The target was a JAB domain-containing protein from a Candidatus Rokubacteria bacterium.

Target sequence: MILTAEEISAIREHAEADYPRECCGVVLTNGVERRLMRFRNSQDEMHRRDPAKFPRDATRAYYVDGADQRKMYDLMDKGFELSVIYHSHPDTDAYFSPTDKDQAAPPPTREPVWPGITYVVLSVRKGCAAECAAFRWADATGDFVEVHRAPAGGSGRV

Starting nanobody, numbered sequentially: QVQLQESGGGLVQPGGSLRLSCAASGSISGAIYVGWYRQDPGKGRELVALITRSGRLIYAGSVKGRFTISRDNAKNTVYLEMSSLKPEDTAVYYCNALLKININPHDDFWGQGTQVTVSS

Computed backbone of the complex, before any changes:
């Protein structure tokens, strides 16, 4: 199980609410509890502050500020582990782009930042949540592979 | 915010040795990679050596067998032991780190650089 039905529903709502901006967030678990954290996308602020370093606005990228990341790490200090990182693709497909791969396993080493987690990409078209897809690192191929895909309007667990 | 400070550069004769140190102001134990790049004036930075999170060592072909990278996590320090130095090793050497604790990979860190000059 990657996401519960309740988590998928909440993530779809998040993606629609943030459209046309990318949404982003995480699911943490300690084996007993699951915690969904929906982050604010601060990419527009980064783009305005330093457009040379951050050439994309929030419609094509996301940025999680330090305060939100600290909240996530505070839960990790209490025994929670990262299970899912999700983000949305406004008006494009649910695929794991070269940019997504570079964030998840950065060059030059190409080692996964978060070994064993699942990345979920949700497509949002014209303000409506559409298909989503899940991706994991495959040691055998040295690349990310799609492990699940749900069509638009799917409400079951993933 | 992690700050990186290089030291140990200087002037050395061909065939000589130097040890570069990079002191980090915070923990680097969870870093995705730490290591060294170098730059000639007017050129881009080129990879010299990196240590990955898994402990793999990556060297540029031009320095393999002559340079050794290591780290001391207790001291938050990365080292570059350089031996059999050649004039073409003359460059500014930069410490670089990418830290795991940031979901945003744009937060790699760079030092200010230390000059290494190899000449007779």
């Amino acid at each position: 199980m990657i996401l519960t039905a309740e988590e998928i529903s909440a993530i779809r709502e998040h993606a629609e609410a943030d459209y046309p901006r990318e949404c982003c967030g995480v699911v943490l678990t300690n084996g007993v509890e699951r915690r969904l954290m929906r982050f604010r996308n601060s990419q527009d602020e980064m783009h305005r502050r330093d457009p040379a370093k951050f050439p994309r606005d929030a419609t094509r990228a996301y940025y999680v500020d330090g305060a939100d990341q600290r909240k996530m790490y505070d839960l990790m200090d209490k025994g929670f582990e990262l299970s899912v990182i999700y983000h949305s693709h406004p008006d494009t497909d649910a695929y794991f782009s070269p940019t997504d791969k570079d964030q998840a396993a950065p060059p030059p080493t190409r080692e996964p930042v978060w070994p064993g987690i699942t990345y979920v990409v949700l497509s949002v078209r014209k303000g409506c949540a559409a298909e989503c897809a899940a991706f994991r690192w495959a040691d055998a191929t040295g690349d990310f592979v799609e492990v699940h895909r749900a069509p638009a309007g799917g409400s079951g667990r993933v | 915010q992690v700050q990186l400070q290089e030291s140990g550069g200087g002037l050395v004769q061909p065939g000589g040795s130097l040890r570069l140190s990079c002191a980090a102001s915070g923990s680097i134990s969870g870093a995705i990679y730490v290591g060294w790049y170098r730059q000639d004036p007017g050129k881009g930075r080129e990879l010299v050596a990196l240590i990955t999170r898994s402990g793999r060592l990556i060297y540029a072909g031009s320095v393999k067998g002559r340079f050794t990278i290591s780290r001391d996590n207790a001291k938050n320090t990365v080292y570059l032991e350089m031996s059999s130095l050649k004039p073409e090793d003359t460059a500014v050497y930069y410490c670089n780190a990418l830290l795991k604790i940031n979901i945003n990979p744009h937060d790699d860190f760079w030092g200010q650089g230390t000059q290494v000059t190899v000449s007779s």

All structures and binding effects described here were computed, and would need testing in the laboratory.

## Trial 1: Lys100→His

Lys100, in the binder's CDR3, only grazed the target's Tyr73. Swapping it for histidine lowered predicted affinity, and the starting design remained the running best. The variant could not be placed reliably, so its contacts offered no explanation.

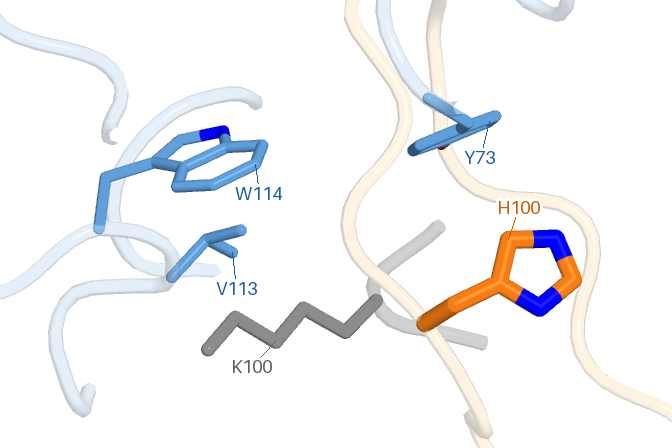
Lys100→His near target Tyr73, Val113 and Trp114, with the old side chain gray, the new one orange and target residues blue. Only one of the repeated predictions is pictured each time, with dashes for its possible hydrogen bonds; the text follows the consensus of the predictions, so the two can differ.

## Trial 2: Ile58→Leu

Ile58, in CDR2, rested against the target's Thr109. With leucine the predicted effect was positive, making this the running best. Leu58 reached target Pro108, while binder Leu50 picked up Thr109 and binder Ile103 gained contacts with target Val26 and Gln103. Moving the branch point outward probably fitted the side chain better to the nonpolar proline ring.

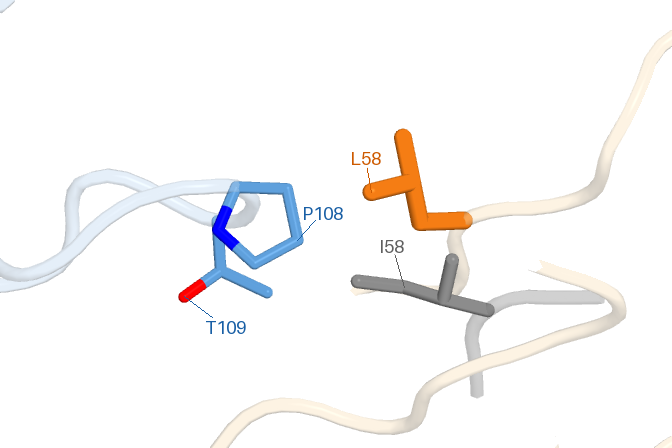
Ile58→Leu beside target Pro108 and Thr109.

## Trial 3: Leu50→Gln

Leu50, also in CDR2, lay across the target's Pro108 and Thr109. Predicted affinity was far lower with glutamine, so leucine stayed. No dependable binding arrangement emerged, but a polar amide was plausibly a poor substitute for hydrocarbon against proline.

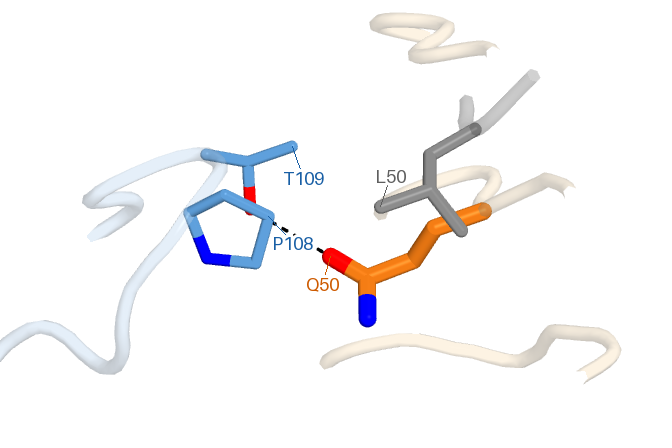
Leu50→Gln beside target Pro108 and Thr109.

## Trial 4: Asn102→Leu

Asn102, in CDR3, touched the target's Gln69 and Tyr73, and its backbone hydrogen-bonded to Tyr73 and Trp114. Leucine gave higher predicted affinity and joined the running best. It packed against all three residues plus target Met72, keeping the backbone bond to Trp114. In this loop conformation, a larger uncharged side chain seemed to suit the methionine and aromatic rings.

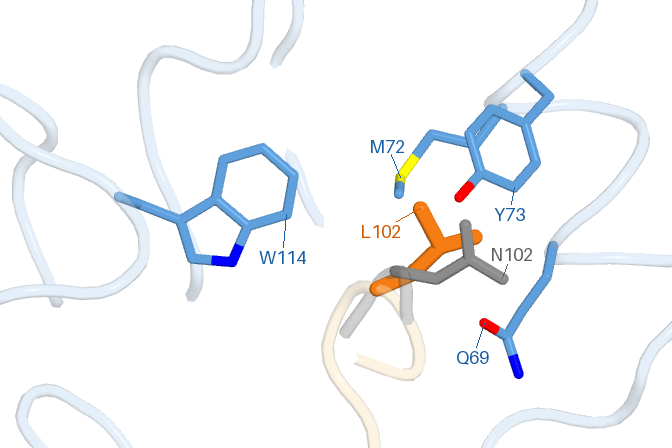
Asn102→Leu among target Gln69, Met72, Tyr73 and Trp114.

## Trial 5: Leu102→Ile and Asn104→Asp

Binder Leu102 occupied that four-residue patch, while Asn104 lay against the target's Tyr63 and Val64 and hydrogen-bonded to the Val64 backbone. Together these swaps had a strongly negative predicted effect, and neither was kept.

Ile102 retained the packing but lost the bond to Trp114. Asp104 kept its backbone partner and added a bond to target Gln69, but stopped packing against Val64. Either branching close to the backbone or a partly buried charge could have been responsible.

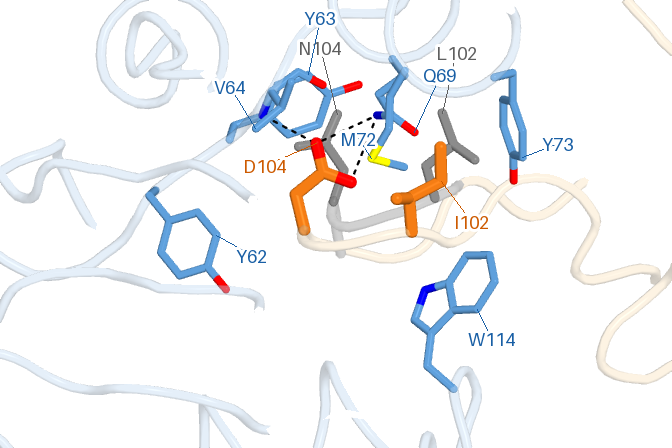
Leu102→Ile and Asn104→Asp near target Tyr63, Val64, Gln69 and Trp114.

## Trial 6: Leu50→Ala

This swap shortened the binder leucine covering target Pro108 and Thr109. The result was much lower predicted affinity than in the running best, which stood. Ala50 scarcely reached Thr109. Binder Leu47 met Pro108 instead, but the binder lost Tyr33's hydrogen bond and Asp107's salt bridge. Taken with glutamine, this suggested that position 50 needed both bulk and nonpolar character.

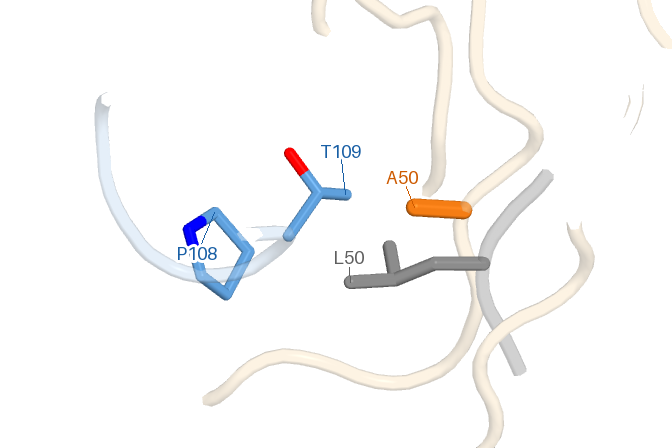
Leu50→Ala beside target Pro108 and Thr109.

## Trial 7: Leu102→Tyr

Binder Leu102, in contact with target Gln69, Met72, Tyr73 and Trp114, was replaced by an aromatic residue. Predicted affinity was essentially unchanged, and leucine was retained. Tyr102 packed only against Tyr73, while binder Ser54 gained a backbone bond to target Glu111. One broad ring contact may have compensated for several smaller ones.

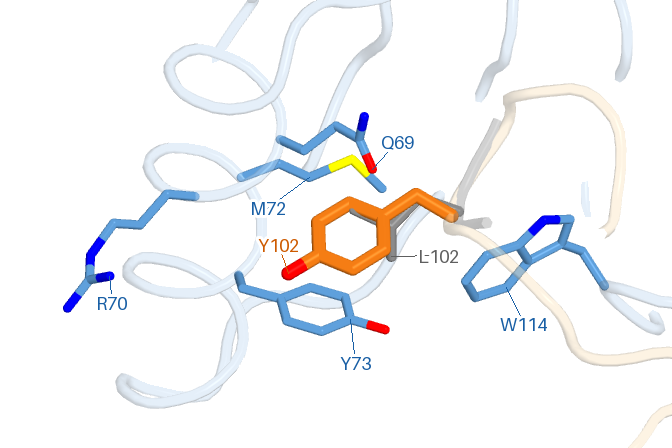
Leu102→Tyr near target Gln69, Met72, Tyr73 and Trp114.

## Trial 8: Asn104→Lys

Binder Asn104 sat against target Tyr63 and Val64, its amide bonded to the Val64 backbone. Lysine's predicted effect was negative, leaving the running best as it was. Lys104 packed against target Tyr62 and Gln103 and bonded to Val64 through its own backbone, while binder Asp107 lost its salt bridge. A short neutral amide apparently suited this site better than a long charged chain.

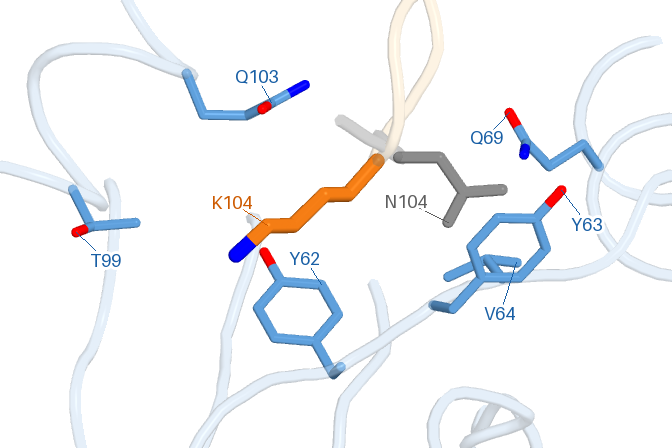
Asn104→Lys near target Tyr62, Tyr63, Val64 and Gln103.

## Trial 9: Leu102→Arg

Here arginine replaced the binder leucine nestled among target Gln69, Met72, Tyr73 and Trp114. Predicted affinity came out lower, and the swap was dropped. Arg102 kept the backbone bond to Trp114 but packed only against Gln69. Neighbouring binder residues gained backbone bonds, though packing was lost elsewhere. Unlike leucine or tyrosine, the charged side chain seemed unable to use the nonpolar surface.

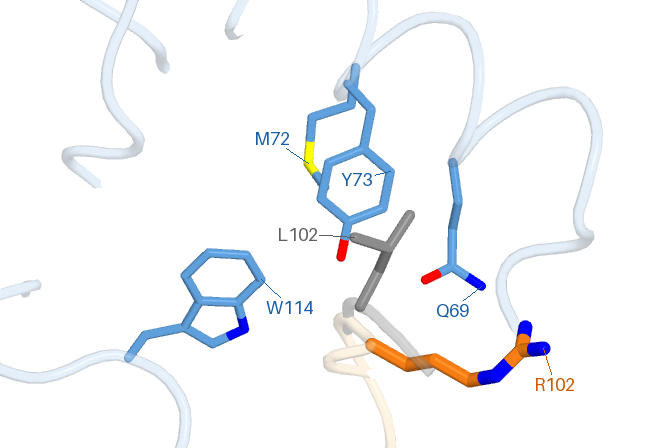
Leu102→Arg near target Gln69, Met72, Tyr73 and Trp114.

## Trial 10: Tyr33→Asp and Asp107→Gly

Tyr33, in CDR1, covered target Pro108 and Thr109 and hydrogen-bonded to the backbone of Pro107. Asp107, in CDR3, formed a salt bridge with target Lys53. The pair's predicted effect was heavily negative, so both were discarded.

Asp33 touched and hydrogen-bonded to Thr109 alone, and Gly107 made no lasting contact. Putting a charge beside the prolines, removing the salt bridge and loosening CDR3 with glycine were all possible causes.

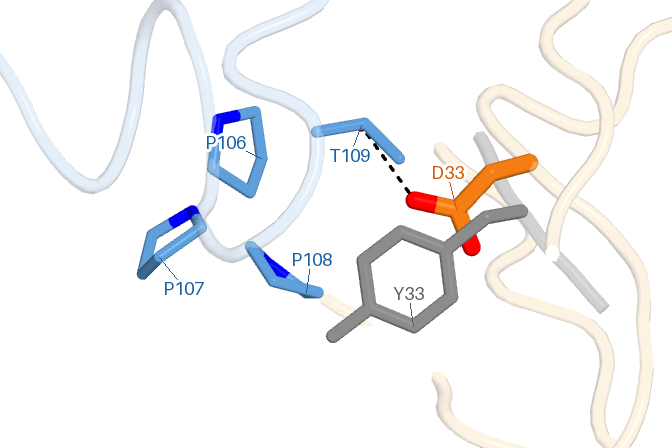
Tyr33→Asp beside target Pro107, Pro108 and Thr109.

## Trial 11: Tyr33→Ile and Asp107→Glu

The same binder residues were swapped again: the tyrosine along target Pro107 to Thr109, and the aspartate paired with target Lys53. The predicted effect was roughly neutral, and the running best held. Ile33 packed only against Thr109, while Glu107 preserved the salt bridge. Tyrosine's hydrogen bond thus looked dispensable in this pairing, although one swap could have masked the other.

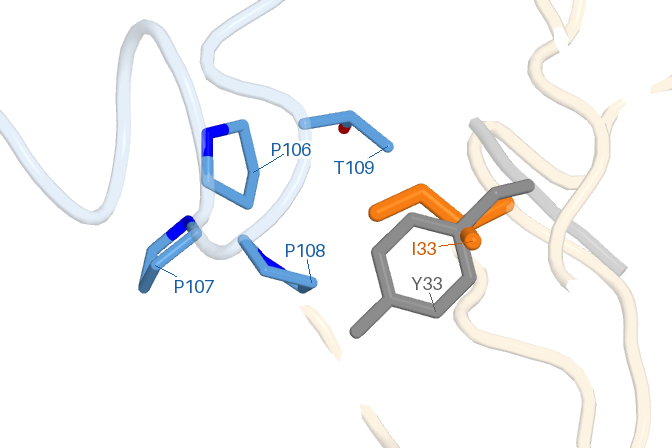
Tyr33→Ile beside target Pro107, Pro108 and Thr109.

## Trial 12: Thr52→Pro

Thr52, in CDR2, touched the target's Thr109 and Glu111 and hydrogen-bonded to the latter. Proline left predicted affinity lower and was not adopted. It preserved the packing but had no hydroxyl to offer the glutamate, and binder Arg56 lost its bond to the Thr109 backbone. The missing donor was a likely cause, perhaps along with a constrained backbone.

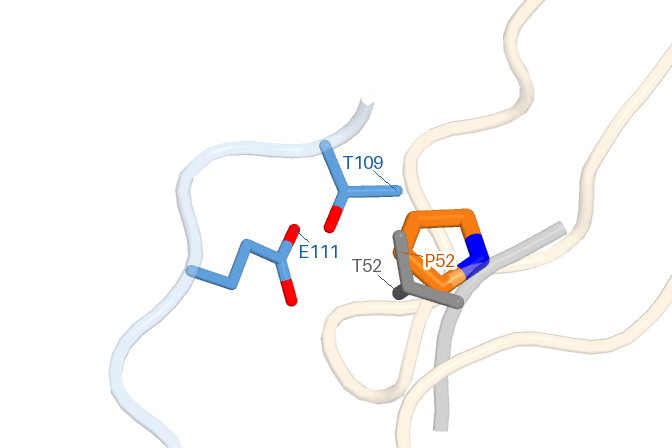
Thr52→Pro beside target Thr109 and Glu111.

## Trial 13: Leu58→Ile and Leu102→Met

Binder Leu58 by now touched both target Pro108 and Thr109, and Leu102 still lay in the patch around target Tyr73. Predicted affinity was sharply lower with these swaps, so both leucines remained. Ile58 reached only Thr109, and Met102 merely brushed Gln69 and Tyr73. Trial 2 suggested that restoring isoleucine accounted for some of the loss; the flexible methionine's share was unclear.

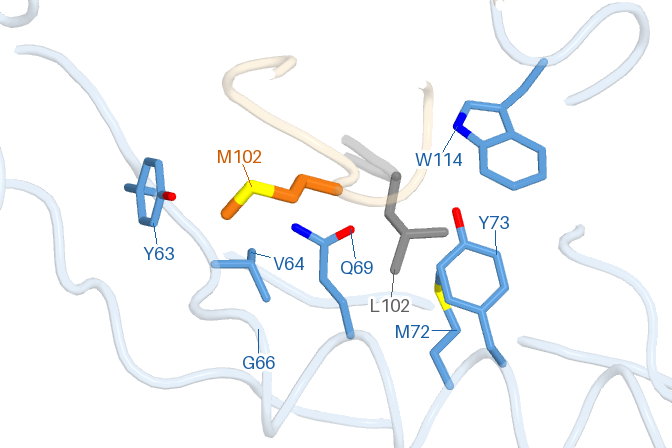
Leu102→Met near target Gln69, Met72, Tyr73 and Trp114.

## Trial 14: Ser54→Phe

Ser54, in CDR2, supplied another hydrogen bond to the target's Glu111. For phenylalanine the predicted effect was negative, and serine stayed. The ring packed against target Glu111 and Pro115, but the bond was gone. As at position 52, the carboxylate appeared to prefer a hydroxyl partner to nonpolar contact.

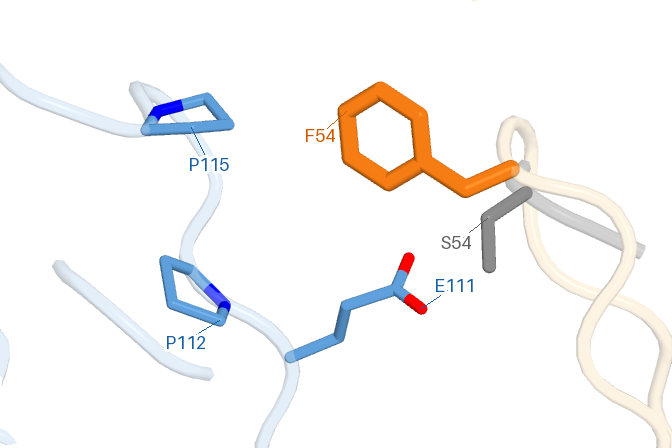
Ser54→Phe near target Glu111, Pro112 and Pro115.

## Trial 15: Ile103→Trp

Ile103, in CDR3, reached into a hydrophobic pocket formed by target Val26, Phe39, Val64 and Ile85, with a backbone bond to target Gln103. Tryptophan produced much lower predicted affinity and was rejected. It kept most of that packing, trading Val64 for Tyr62, but lost the bond, and binder residues 100, 102 and 104 each lost a contact. The indole was probably too bulky to fit without displacing the loop.

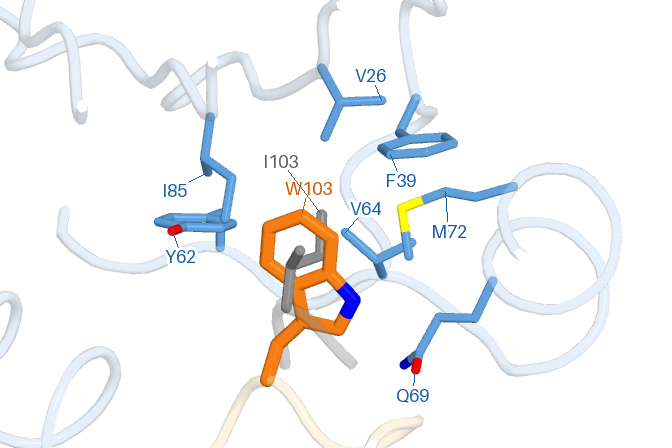
Ile103→Trp among target Val26, Phe39, Tyr62, Val64 and Ile85.

## Trial 16: Pro105→Phe

Pro105, in CDR3, made only glancing contact with target Tyr62, Tyr63 and Gln103. The predicted effect of phenylalanine was positive, giving a new running best. Phe105 packed against target Phe54 and Tyr63, probably using aromatic surface that proline could not cover. The loop also rearranged: binder Ile101 gained a backbone bond to target Gln69, and Leu102 left Met72 and Tyr73 for Tyr63.

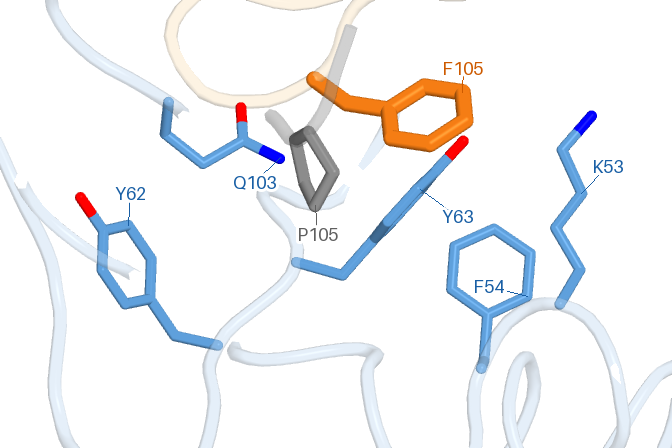
Pro105→Phe near target Phe54, Tyr62 and Tyr63.

## Trial 17: Leu102→Asn and Asp107→Glu

In the rearranged loop, binder Leu102 touched just target Tyr63 and Gln69, while Asp107 still paired with target Lys53. Predicted affinity was higher with both swaps, and they entered the running best.

Asn102 packed against target Tyr63 and Val64 and hydrogen-bonded to Gln69 and the Val64 backbone; Glu107 maintained the salt bridge. Asparagine had lost to leucine in trial 4, but the shifted loop may have given its amide better partners. Glutamate's contribution could not be separated out.

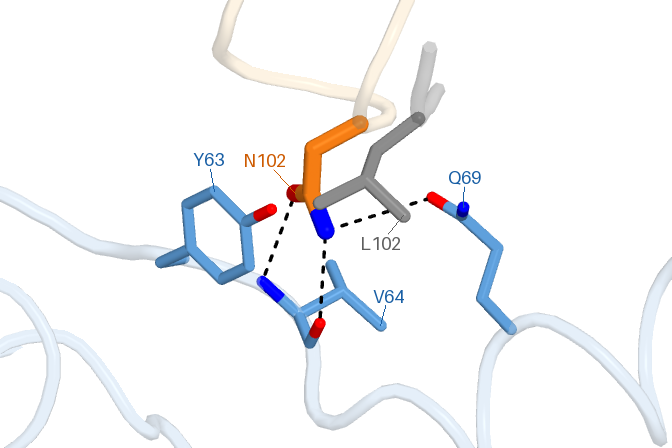
Leu102→Asn beside target Tyr63, Val64 and Gln69.

## Trial 18: Phe105→Tyr

Binder Phe105 lay against target Lys53, Phe54 and Tyr63. Adding a hydroxyl left predicted affinity about the same, so phenylalanine was kept. Tyr105 still packed against Phe54 and Tyr63 without forming a hydrogen bond to the target, suggesting that the ring was what mattered.

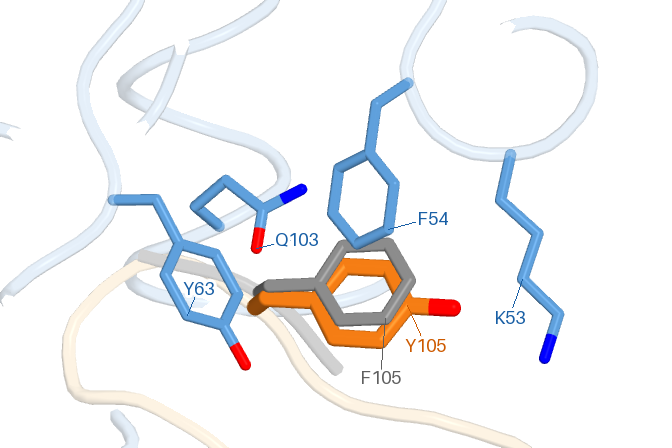
Phe105→Tyr near target Lys53, Phe54 and Tyr63.

## What the predictions favored

The best design came from trial 17 and carried Ile58→Leu, Pro105→Phe and Asp107→Glu, with position 102 back at asparagine. Its interface was modelled confidently, and its predicted affinity was far higher than the starting nanobody's.

Final sequence: QVQLQESGGGLVQPGGSLRLSCAASGSISGAIYVGWYRQDPGKGRELVALITRSGRLLYAGSVKGRFTISRDNAKNTVYLEMSSLKPEDTAVYYCNALLKININFHEDFWGQGTQVTVSS

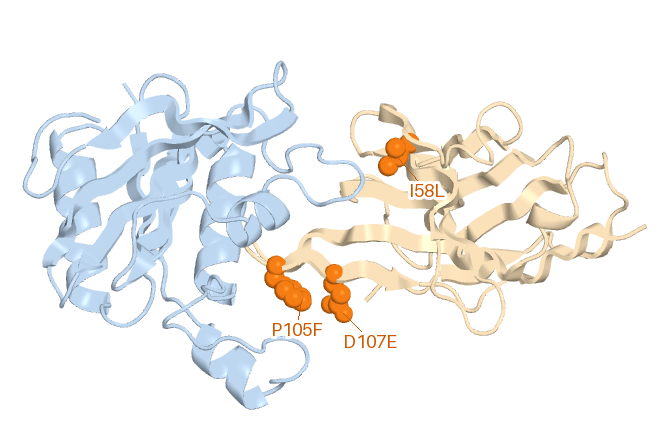
The final complex, with the target pale blue, the binder pale orange and side chains differing from the start as orange spheres.

Against the target's Pro108 and Thr109, the predictions favored leucines at binder positions 50 and 58, with Tyr33 alongside. Target Glu111 was best served by hydroxyls at binder positions 52 and 54.

In CDR3, they favored lysine over histidine at 100, a compact hydrophobic residue at 103, a neutral amide at 104 and an aromatic ring at 105 facing target Phe54 and Tyr63. Every running best also kept an acid at 107 for target Lys53. Position 102 depended on context: leucine or tyrosine did well beside Pro105, whereas asparagine, tested with Glu107, was favored beside Phe105.

The predictions argued against shrinking position 50 or making it polar, removing the hydroxyls facing Glu111, overfilling the pocket at 103, and placing a positive charge at 102 or 104.